# Adapting an antibody to a mixed strand-and-helix surface on a bacterial glycosyltransferase domain

The surface covered by the antibody was a patchwork: a strand rich in apolar and aromatic side chains, helical residues carrying both acidic and basic groups, and loops with several lysines. It belonged to a glycosyltransferase subfamily 4-like N-terminal domain-containing protein from Bacteroides xylanisolvens. The binder was an antibody Fv, a heavy-chain and a light-chain variable domain. All structures and binding outcomes here were computed; none was measured in the laboratory.

Target sequence: MNILFLMKYYSLGGVEMVTNVLASRFLDNGCRVSIVSFIEPSNEILCRKDSRIIYYLLSGFNTSKKNIDQLRNILIEEKIDIVINQWGLPYVPIYVLKKASKGLSLKNIFSSS

Starting antibody: VH: QVQLQQSDAELVKPGASVKISCKASGYNVIFYKMHWVKQKPEQGLEWIGYIKIYYGRTKYNEKFKGKATLTADKSSSTAYMQLNSLTSEDSAVYFCKMGVMDYWGQGTTLTVSS VL: DIVMTQSQKFMSTSLGNRVSVTCKASQNVRNYVAWFQQKPGQSPKTLIYSGHQRASGVPDRFTGSGSGTDFTLTINNVQSEDLAEYFCQQSYDTPYTFGGGTKLEIK

A model of the two together, with the target as the first chain:
Amino acid sequence: MNILFLMKYYSLGGVEMVTNVLASRFLDNGCRVSIVSFIEPSNEILCRKDSRIIYYLLSGFNTSKKNIDQLRNILIEEKIDIVINQWGLPYVPIYVLKKASKGLSLKNIFSSS
Amino acid sequence: QVQLQQSDAELVKPGASVKISCKASGYNVIFYKMHWVKQKPEQGLEWIGYIKIYYGRTKYNEKFKGKATLTADKSSSTAYMQLNSLTSEDSAVYFCKMGVMDYWGQGTTLTVSS
Amino acid sequence: DIVMTQSQKFMSTSLGNRVSVTCKASQNVRNYVAWFQQKPGQSPKTLIYSGHQRASGVPDRFTGSGSGTDFTLTINNVQSEDLAEYFCQQSYDTPYTFGGGTKLEIK
């Protein structure tokens, strides 16, 4: 089962650390895990994350066609079955994901904060 | 607008090695997989493998293990494929490709002449 | 390895006609099939991905259909620029594999 975490930020914060713990638990249970953020990650979190996590960066926090196309390519290349929307995501990630996932067979799971 | 620029055509002797490059330009390209594909004249396409440029992590078609070695330089956004112990069967056009949906390099023609 | 079979190596048609290029997978690949067009001396160009999704800038006359094991690329209203070789590829499981190709001639 292939899981993607969609996040605004991927830096050293509480939400990111919880996400890394959850990702490692999914990985240990035979899942594949990708993390995607809209905003540039810290170098430190990229170095400290579980090396099995596949990370991607989008093109800023917006609803651009570029972001939609990039996310769509990731969803298909990584054969994503489930997208976990990180806690309290605003309109931008919801809209981008809706457009990027059009015609694809996958589930959206919203995580509450 | 990802663009892939491959190195020039190569003419080499049997038994030699060659290193083909693929330079990616565009936004955030170092996080994506770079795939390599072989095409012999008037024949089909064969998937060689991929490399994740940022991590250096590879996946190979078992057929090409020992023949091809994939490396990358994330600072220059460049992927490399080295082909070893060349024979006439290695004469082909080699493509780099990024993503499932779209971007192909222009191809690099390798000729192995005895 | 998953074998992708294009049973027709050559096809001939006339301008304005409809042609169908077929591809059969040796096992279920869901919808993880792409179609490529390659004109003489050029790199392949993606026409269809995920079985039926048309790539950006590809004319509406190209359509992909099928799932599981049987896939079809349909070209409606064939144009002179459609003279090319057409390949299917599965990306369901590694090694990713291509069909043998189908060369389209236009009379």
């Amino acid at each position: 089962m292939n899981i993607l975490f969609l996040m605004k930020y991927y830096s050293l914060g509480g939400v990111e650390m919880v996400t890394n713990v959850l990702a490692s638990r999914f990985l240990d249970n035979g899942c594949r895990v990708s993390i995607v953020s809209f905003i540039e990650p810290s170098n430190e979190i990229l170095c400290r994350k579980d090396s099995r996590i596949i990370y991607y960066l989008l093109s800023g926090f917006n609803t651009s066609k570029k972001n939609i196309d990039q996310l769509r390519n990731i969803l298909i290349e990584e054969k994503i079955d489930i997208v976990i929307n990180q806690w309290g995501l605003p309109y931008v990630p919801i809209y981008v994901l809706k457009k990027a996932s059009k015609g694809l067979s996958l589930k959206n799971i919203f995580s509450s904060s | 607008q990802v663009q892939l620029q491959q190195s020039d055509a190569e003419l080499v002797k049997p038994g030699a090695s060659v290193k083909i490059s693929c330079k990616a330009s565009g936004y955030n390209v170092i996080f994506y997989k770079m795939h390599w594909v072989k095409q012999k004249p008037e024949q089909g396409l064969e998937w060689i493998g991929y490399i994740k440029i940022y991590y250096g992590r590879t996946k190979y078609n078992e057929k090409f293990k020992g023949k091809a070695t994939l490396t990358a330089d994330k600072s220059s956004s460049t992927a490399y494929m080295q082909l070893n112990s060349l024979t006439s069967e290695d004469s082909a056009v080699y493509f780099c490709k990024m993503g499932v949906m779209d971007y192909w390099g222009q191809g690099t023609t390798l000729t192995v002449s005895s | 390895d998953i074998v992708m079979t294009q049973s027709q190596k050559f096809m001939s048609t006339s301008l304005g006609n409809r042609v169908s290029v077929t591809c059969k997978a040796s096992q279920n690949v869901r919808n993880y099939v792409a179609w490529f067009q390659q004109k003489p001396g050029q790199s392949p160009k993606t026409l269809i991905y995920s079985g039926h999704q048309r790539a950006s800038g590809v004319p509406d006359r190209f359509t992909g259909s099928g799932s599981g094991t049987d896939f079809t690329l349909t070209i409606n209203n064939v144009q002179s620029e459609d003279l090319a070789e057409y390949f299917c590829q599965q990306s369901y499981d590694t090694p990713y594999t291509f069909g043998g190709g189908t060369k389209l001639e236009i009379k």

Residues are numbered sequentially along each chain. In the starting model, heavy-chain Phe31 packed against target Leu46, Tyr55, Tyr56 and Leu57, along and beside the strand. Heavy-chain Lys33 formed a salt bridge with target Glu78, and heavy-chain His35 hydrogen-bonded to target Glu77. The third heavy-chain loop met target Asn73, while the light chain reached target Arg72 and Lys79. Each mutant below was compared with the incumbent, the best design so far.

1. Here is the call for heavy-chain Lys52 to Arg, in the second heavy-chain loop: predicted binding was up, and the mutant became the incumbent. Lys52 had packed on target Ile54. Arg52 kept that contact and added a hydrogen bond to target Tyr56 and a salt bridge with target Glu78, although it also sat near the like charge of target Arg32. The likely benefit was the pairing of opposite charges with Glu78.

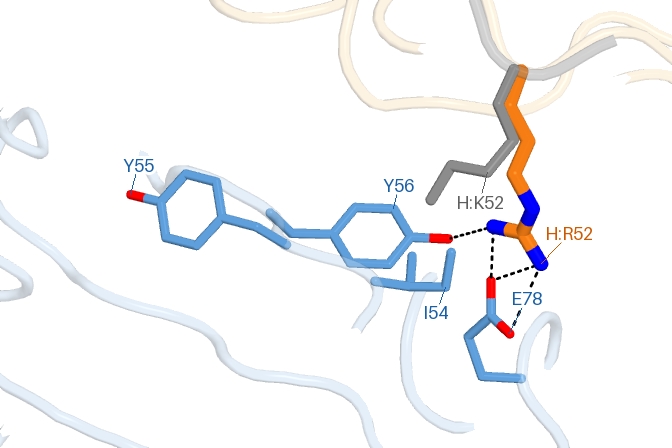
Heavy-chain Lys52 to Arg, with the old side chain in gray, the new one in orange and target residues Ile54, Tyr55, Tyr56 and Glu78 in blue. The close-ups each come from a single predicted structure, whose polar contacts are dashed; only those that persist from model to model count as bonds in the text.

2. The interaction between the target and the light-chain Gln53 to Phe mutant was predicted to be essentially unaffected, so the incumbent stayed. Gln53, in the second light-chain loop, had hydrogen-bonded to target Arg72 and to the backbone of target Gly103. Phe53 gave up both bonds and packed on target Gly103 and Leu104 instead. Apolar contact may have offset the lost polar contact.

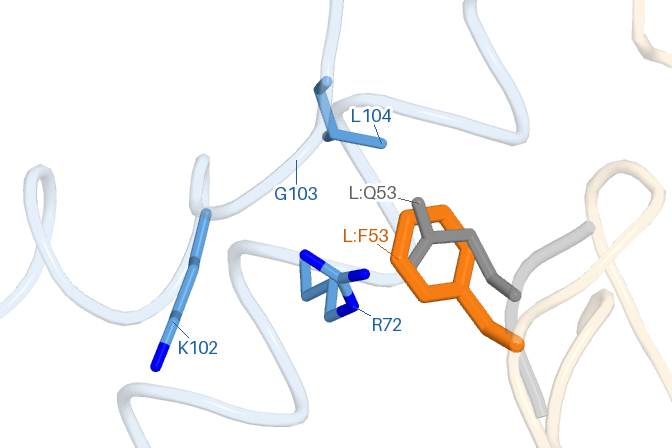
Light-chain Gln53 to Phe, shown with target residues Arg72, Lys102, Gly103 and Leu104.

3. Carrying light-chain Ser50 to Glu, the antibody formed a complex predicted to be weaker than that of the incumbent, which was retained. Ser50, also in the second light-chain loop, had only grazed target Ile76. Glu50 made fuller contact with target Ile76 and Leu104, yet the outcome was worse. Probably a charged side chain was poorly suited to these apolar neighbors, with no opposite charge recorded as its partner.

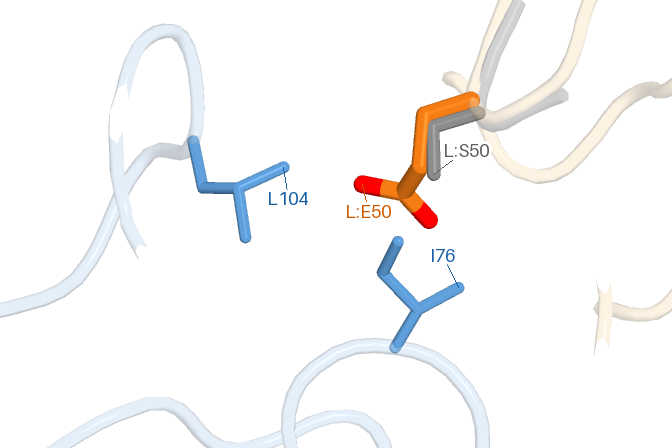
Light-chain Ser50 to Glu, shown with target residues Ile76 and Leu104.

4. Upon heavy-chain Met101 to Leu, the complex with the target was predicted to form more readily, and this mutant became the incumbent. Met101, in the third heavy-chain loop, had packed on target Asp69. Leu101 packed on target Asp69, Arg72 and Asn73, and its backbone hydrogen-bonded to Asn73. Neighboring heavy-chain Asp102 also gained a hydrogen bond to Asn73. Both side chains are apolar, so the branched shape of Leu may have been the better fit.

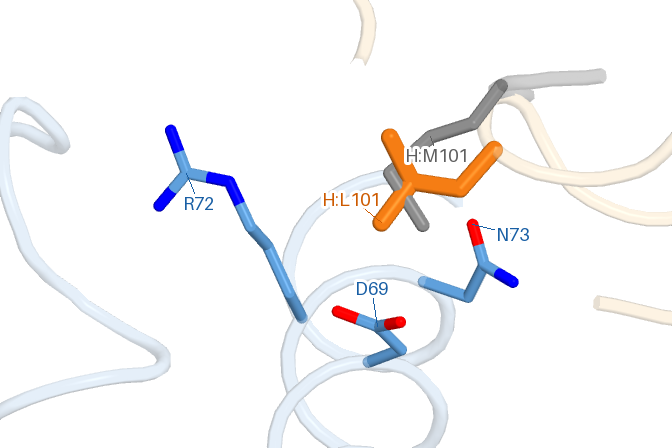
Heavy-chain Met101 to Leu, shown with target residues Asp69, Arg72 and Asn73.

5. The entry for heavy-chain Phe31 to Tyr, light-chain Tyr49 to Asp and light-chain Ser91 to Gly listed their combined effect on predicted binding as favorable; the triple mutant became the incumbent. In the first heavy-chain loop, Tyr31 kept the packing of Phe31 on target Tyr55, Tyr56 and Leu57 and added Leu46. At light-chain framework position 49, Asp exchanged Tyr's hydrogen bond to target Arg72 for a salt bridge, while still packing on target Ile76. In the third light-chain loop, Gly91 preserved the backbone hydrogen bond to target Lys79. Opposite charges at position 49 plausibly helped, but this trial could not divide the credit.

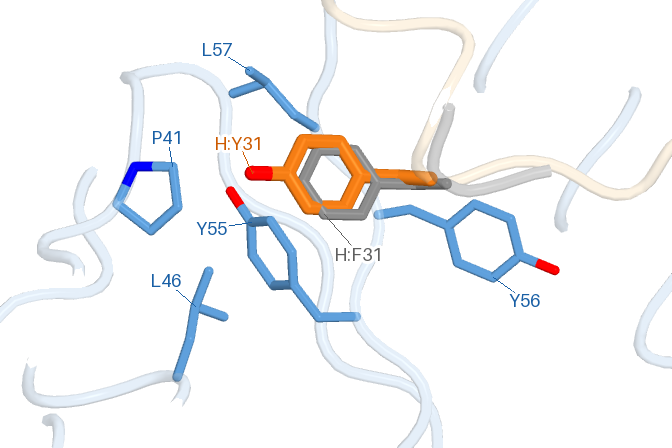
Heavy-chain Phe31 to Tyr, shown with target residues Pro41, Leu46, Tyr55, Tyr56 and Leu57.

6. In the presence of heavy-chain Leu101 to Met, light-chain Asp49 to Tyr and light-chain Gln53 to Lys, predicted binding to the target appeared greatly diminished, and the incumbent stayed. Met101 lost the packing and backbone hydrogen bond to target Asn73. Tyr49 replaced the salt bridge to target Arg72 with a hydrogen bond. Lys53 still packed on Arg72, as Gln53 had, but brought a like charge beside it. That repulsion may have contributed, though the three swaps could not be separated.

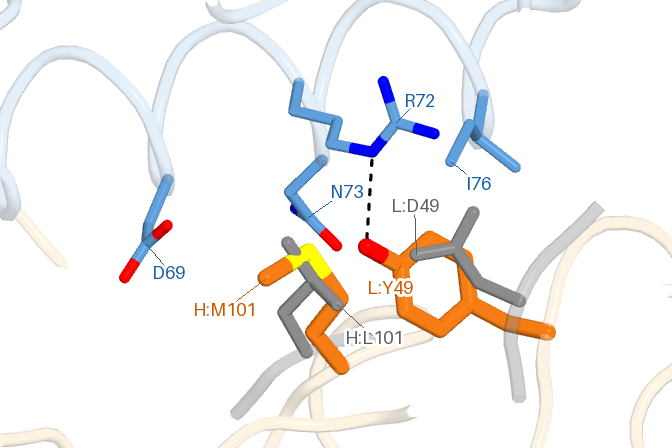
Heavy-chain Leu101 to Met and light-chain Asp49 to Tyr, shown with target residues Asp69, Arg72, Asn73 and Ile76.

7. Here is the call for light-chain Tyr32 to Phe, in the first light-chain loop: predicted binding was down, and the incumbent stayed. Tyr32 had packed on target Ile76 and Lys79; Phe32 kept only Lys79. The swap removed just a hydroxyl group, so that small polar group probably mattered, although no hydrogen bond from it to the target was recorded.

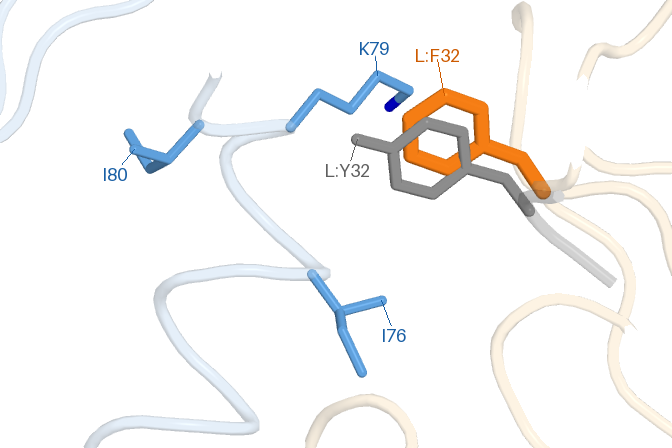
Light-chain Tyr32 to Phe, shown with target residues Ile76, Lys79 and Ile80.

8. The interaction between the target and the light-chain Asp93 to Leu mutant was predicted to suffer, leaving the incumbent in place. Asp93, in the third light-chain loop, had come only marginally within reach of target Lys79, and Leu93 made no lasting contact. Losing a negative charge near a lysine may have been the cost, though so slight a contact explained the result only in part.

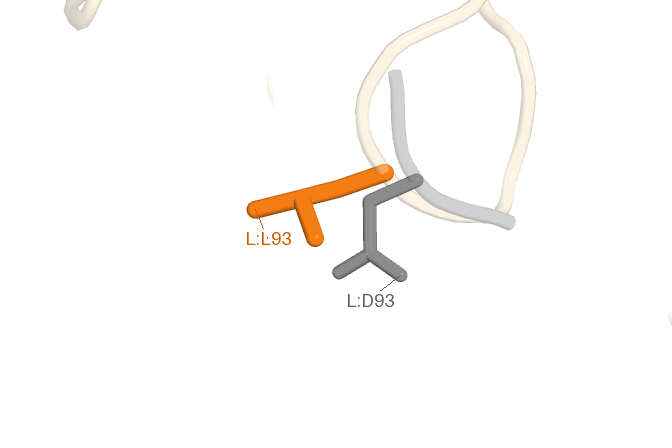
Light-chain Asp93 to Leu, with no target residue close enough to be drawn.

9. Carrying heavy-chain His35 to Asn, heavy-chain Tyr55 to Val and light-chain Ser50 to Gln, the antibody formed a complex predicted to be far weaker than that of the incumbent, which was kept. Asn35, in the first heavy-chain loop, lost the hydrogen bond to target Glu77. Val55, in the second, lost both packing on and hydrogen bonding to target Lys49, plus a bond to the backbone of target Tyr55. Gln50 packed on target Ile76 and Leu104. Val cannot replace Tyr's polar contacts, but the blame could not be apportioned among the swaps.

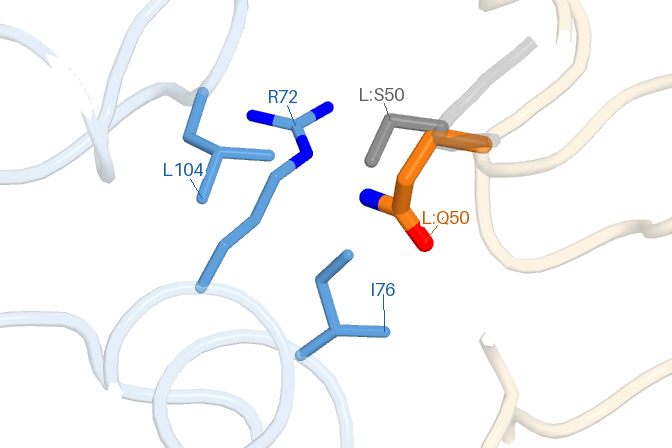
Light-chain Ser50 to Gln, shown with target residues Arg72, Ile76 and Leu104.

10. Upon heavy-chain Tyr31 to Phe, the complex with the target was predicted to form less readily, and the incumbent stayed. This swap reversed one of the changes from trial 5 on its own. Phe31 packed on the same target residues as Tyr31: Leu46, Tyr55, Tyr56 and Leu57. Hydrogen bonds to target Asn73 from the heavy-chain Leu101 backbone and from Asp102 disappeared. The result suggested that the Tyr31 hydroxyl was useful in this background, although it had no recorded hydrogen bond of its own.

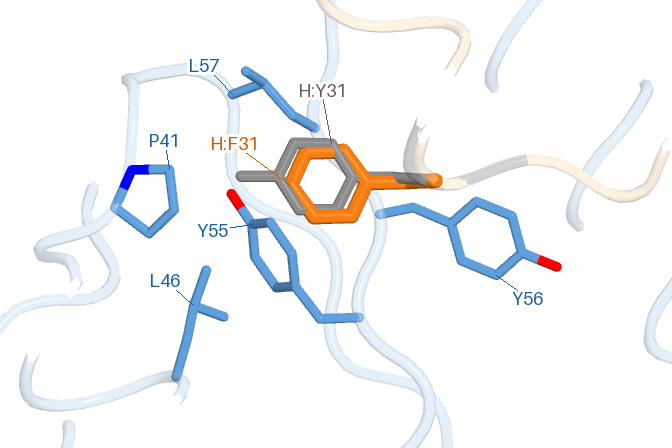
Heavy-chain Tyr31 to Phe, shown with target residues Pro41, Leu46, Tyr55, Tyr56 and Leu57.

11. The entry for light-chain Gln53 to Leu listed its effect on predicted binding as strongly unfavorable, and the incumbent stayed. Gln53 had packed on target Arg72; Leu53 shifted to target Gly103. Loss of a polar side chain beside Arg72 may have hurt, but it was not a full explanation, because Phe53 had been neutral in an earlier incumbent.

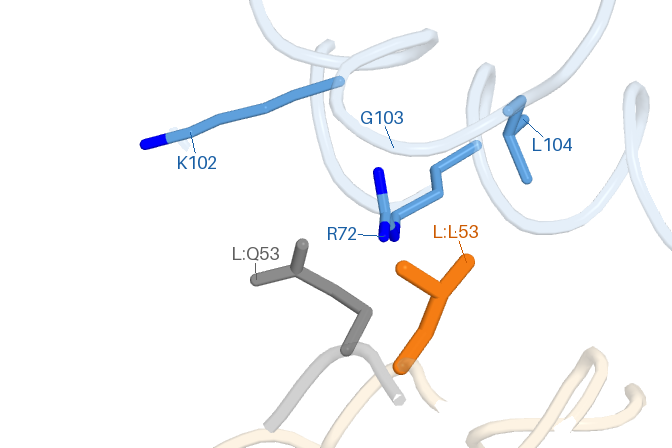
Light-chain Gln53 to Leu, shown with target residues Arg72, Lys102, Gly103 and Leu104.

12. In the presence of heavy-chain Tyr54 to Asp, predicted binding to the target appeared greatly diminished, so the incumbent stayed. Tyr54, in the second heavy-chain loop, had lightly touched target Leu46, and Asp54 touched nothing consistently. Heavy-chain Lys33 also lost its salt bridge with target Glu77. A small charged group is a poor substitute for an aromatic ring near Leu46, but that light contact alone did not account for so large a drop.

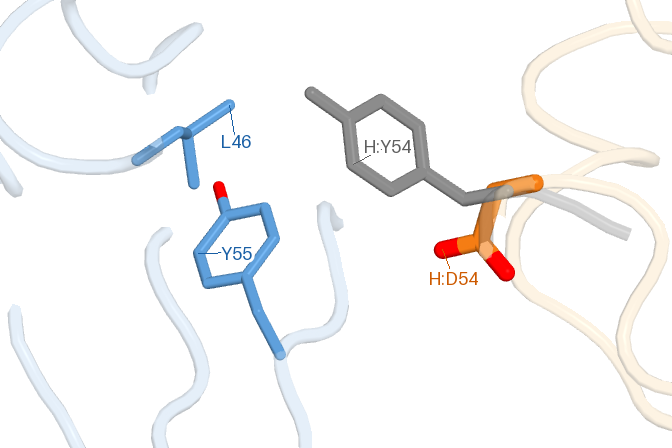
Heavy-chain Tyr54 to Asp, shown with target residues Leu46 and Tyr55.

13. Here is the call for light-chain Tyr92 to Phe, in the third light-chain loop: predicted binding was flat, and the incumbent stayed. Both side chains made only glancing contact with target Lys79. The aromatic ring remained, and the lost hydroxyl was apparently dispensable here.

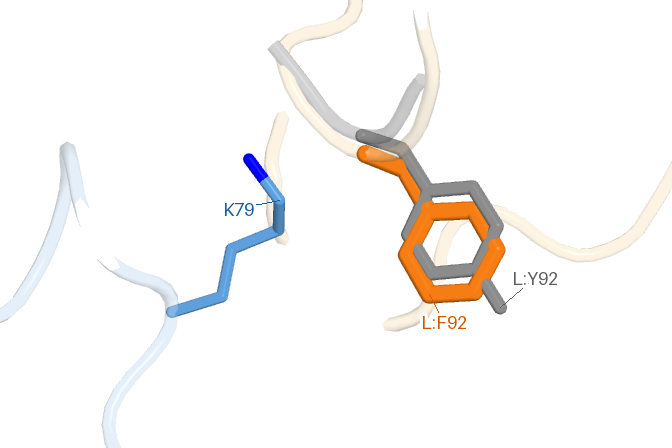
Light-chain Tyr92 to Phe, shown with target residue Lys79.

14. The interaction between the target and the mutant carrying light-chain Asp49 to Tyr, Gln53 to Phe and Asp93 to Ser was predicted to suffer badly; the incumbent stayed. Tyr49 again replaced the salt bridge to target Arg72 with a hydrogen bond. Phe53 left Arg72 for target Gly103 and Leu104, and Ser93 lost the faint contact with target Lys79. Two negative charges near basic target residues were removed, a plausible cost, but no single swap could be held responsible.

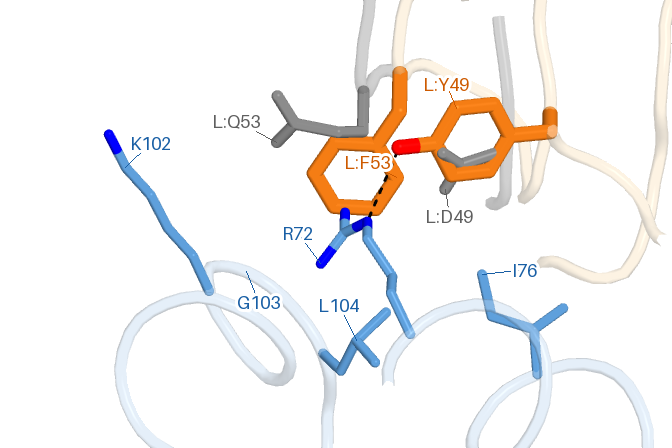
Light-chain Gln53 to Phe and Asp49 to Tyr, shown with target residues Arg72, Ile76, Lys102, Gly103 and Leu104.

15. Carrying heavy-chain Tyr32 to Ser, Arg52 to Tyr and Tyr55 to Asn, the antibody formed a complex predicted to match that of the incumbent, which was kept. Ser32 lost most of Tyr32's contacts with target Tyr56, Gln70, Ile74 and the Leu57 backbone. Tyr52 still packed on target Ile54 and bonded to the backbone of target Tyr55, but lost the salt bridge with target Glu78. Asn55 lost the contacts with target Lys49. The contacts did not explain why so many losses left the prediction level.

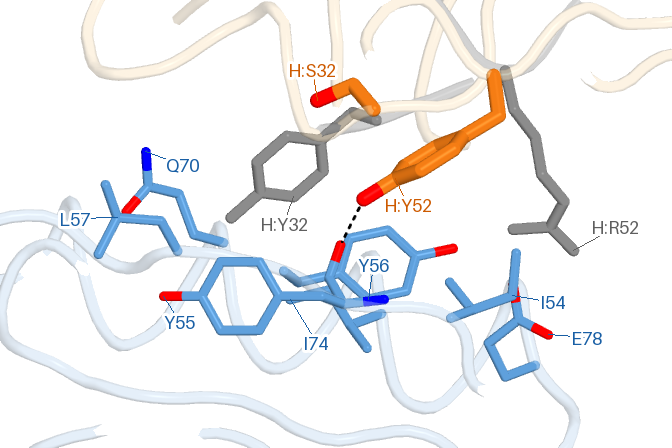
Heavy-chain Tyr32 to Ser and Arg52 to Tyr, shown with target residues Ile54, Tyr55, Tyr56, Leu57, Gln70, Ile74 and Glu78.

The overall best was the mutant from trial 5, which combined heavy-chain Tyr31, Arg52 and Leu101 with light-chain Asp49 and Gly91. Its binding was predicted to be far better than that of the starting antibody, and its interface was modelled with confidence.

Final antibody: VH: QVQLQQSDAELVKPGASVKISCKASGYNVIYYKMHWVKQKPEQGLEWIGYIRIYYGRTKYNEKFKGKATLTADKSSSTAYMQLNSLTSEDSAVYFCKMGVLDYWGQGTTLTVSS VL: DIVMTQSQKFMSTSLGNRVSVTCKASQNVRNYVAWFQQKPGQSPKTLIDSGHQRASGVPDRFTGSGSGTDFTLTINNVQSEDLAEYFCQQGYDTPYTFGGGTKLEIK

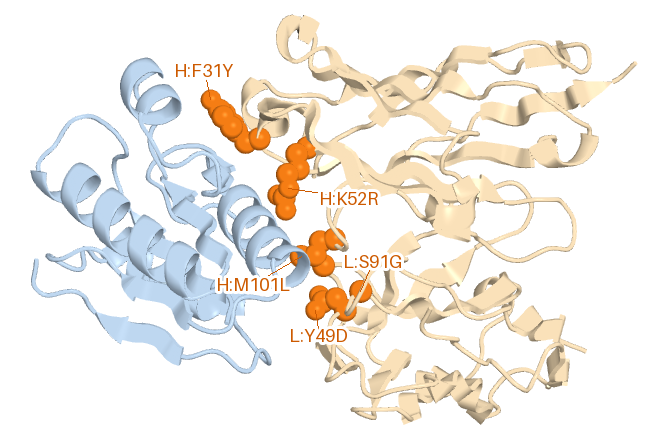
The whole final complex, with the target in pale blue, the binder in pale orange and the side chains that differ from the start as orange spheres.

What did this target want from a binder? Along the strand, the predictions favored aromatic side chains at heavy-chain positions 31 and 54. Tyr31 was preferred to Phe, and Asp at 54 was strongly disfavored. Beside the strand, Arg52 was favored over Lys and could pair with target Glu78, yet the level result with Tyr52 in a triple mutant meant that Arg was not shown to be essential. At heavy-chain position 101, Leu was favored over Met against target Asp69, Arg72 and Asn73.

On the light-chain side, the predictions favored negative charge where the target is basic. Asp93, near target Lys79, was better than Leu. Asp49, facing target Arg72, appeared only in winning company, and both returns to Tyr fared badly, but always alongside other swaps. Tyr32 was preferred to Phe, whereas Tyr92 tolerated that same change. Gln53 was best left alone: Leu was costly, Phe was neutral only in an earlier background, and Lys failed in a combination that also placed it beside Arg72. At position 50, the predictions favored small, uncharged Ser over Glu.

Heavy-chain His35 and Tyr55 met target Glu77 and Lys49, but they were changed only in combinations, so their individual worth remained open. The broader lesson was to match charge with opposite charge, keep aromatic rings near the strand, and avoid judging a mutant by its number of contacts alone.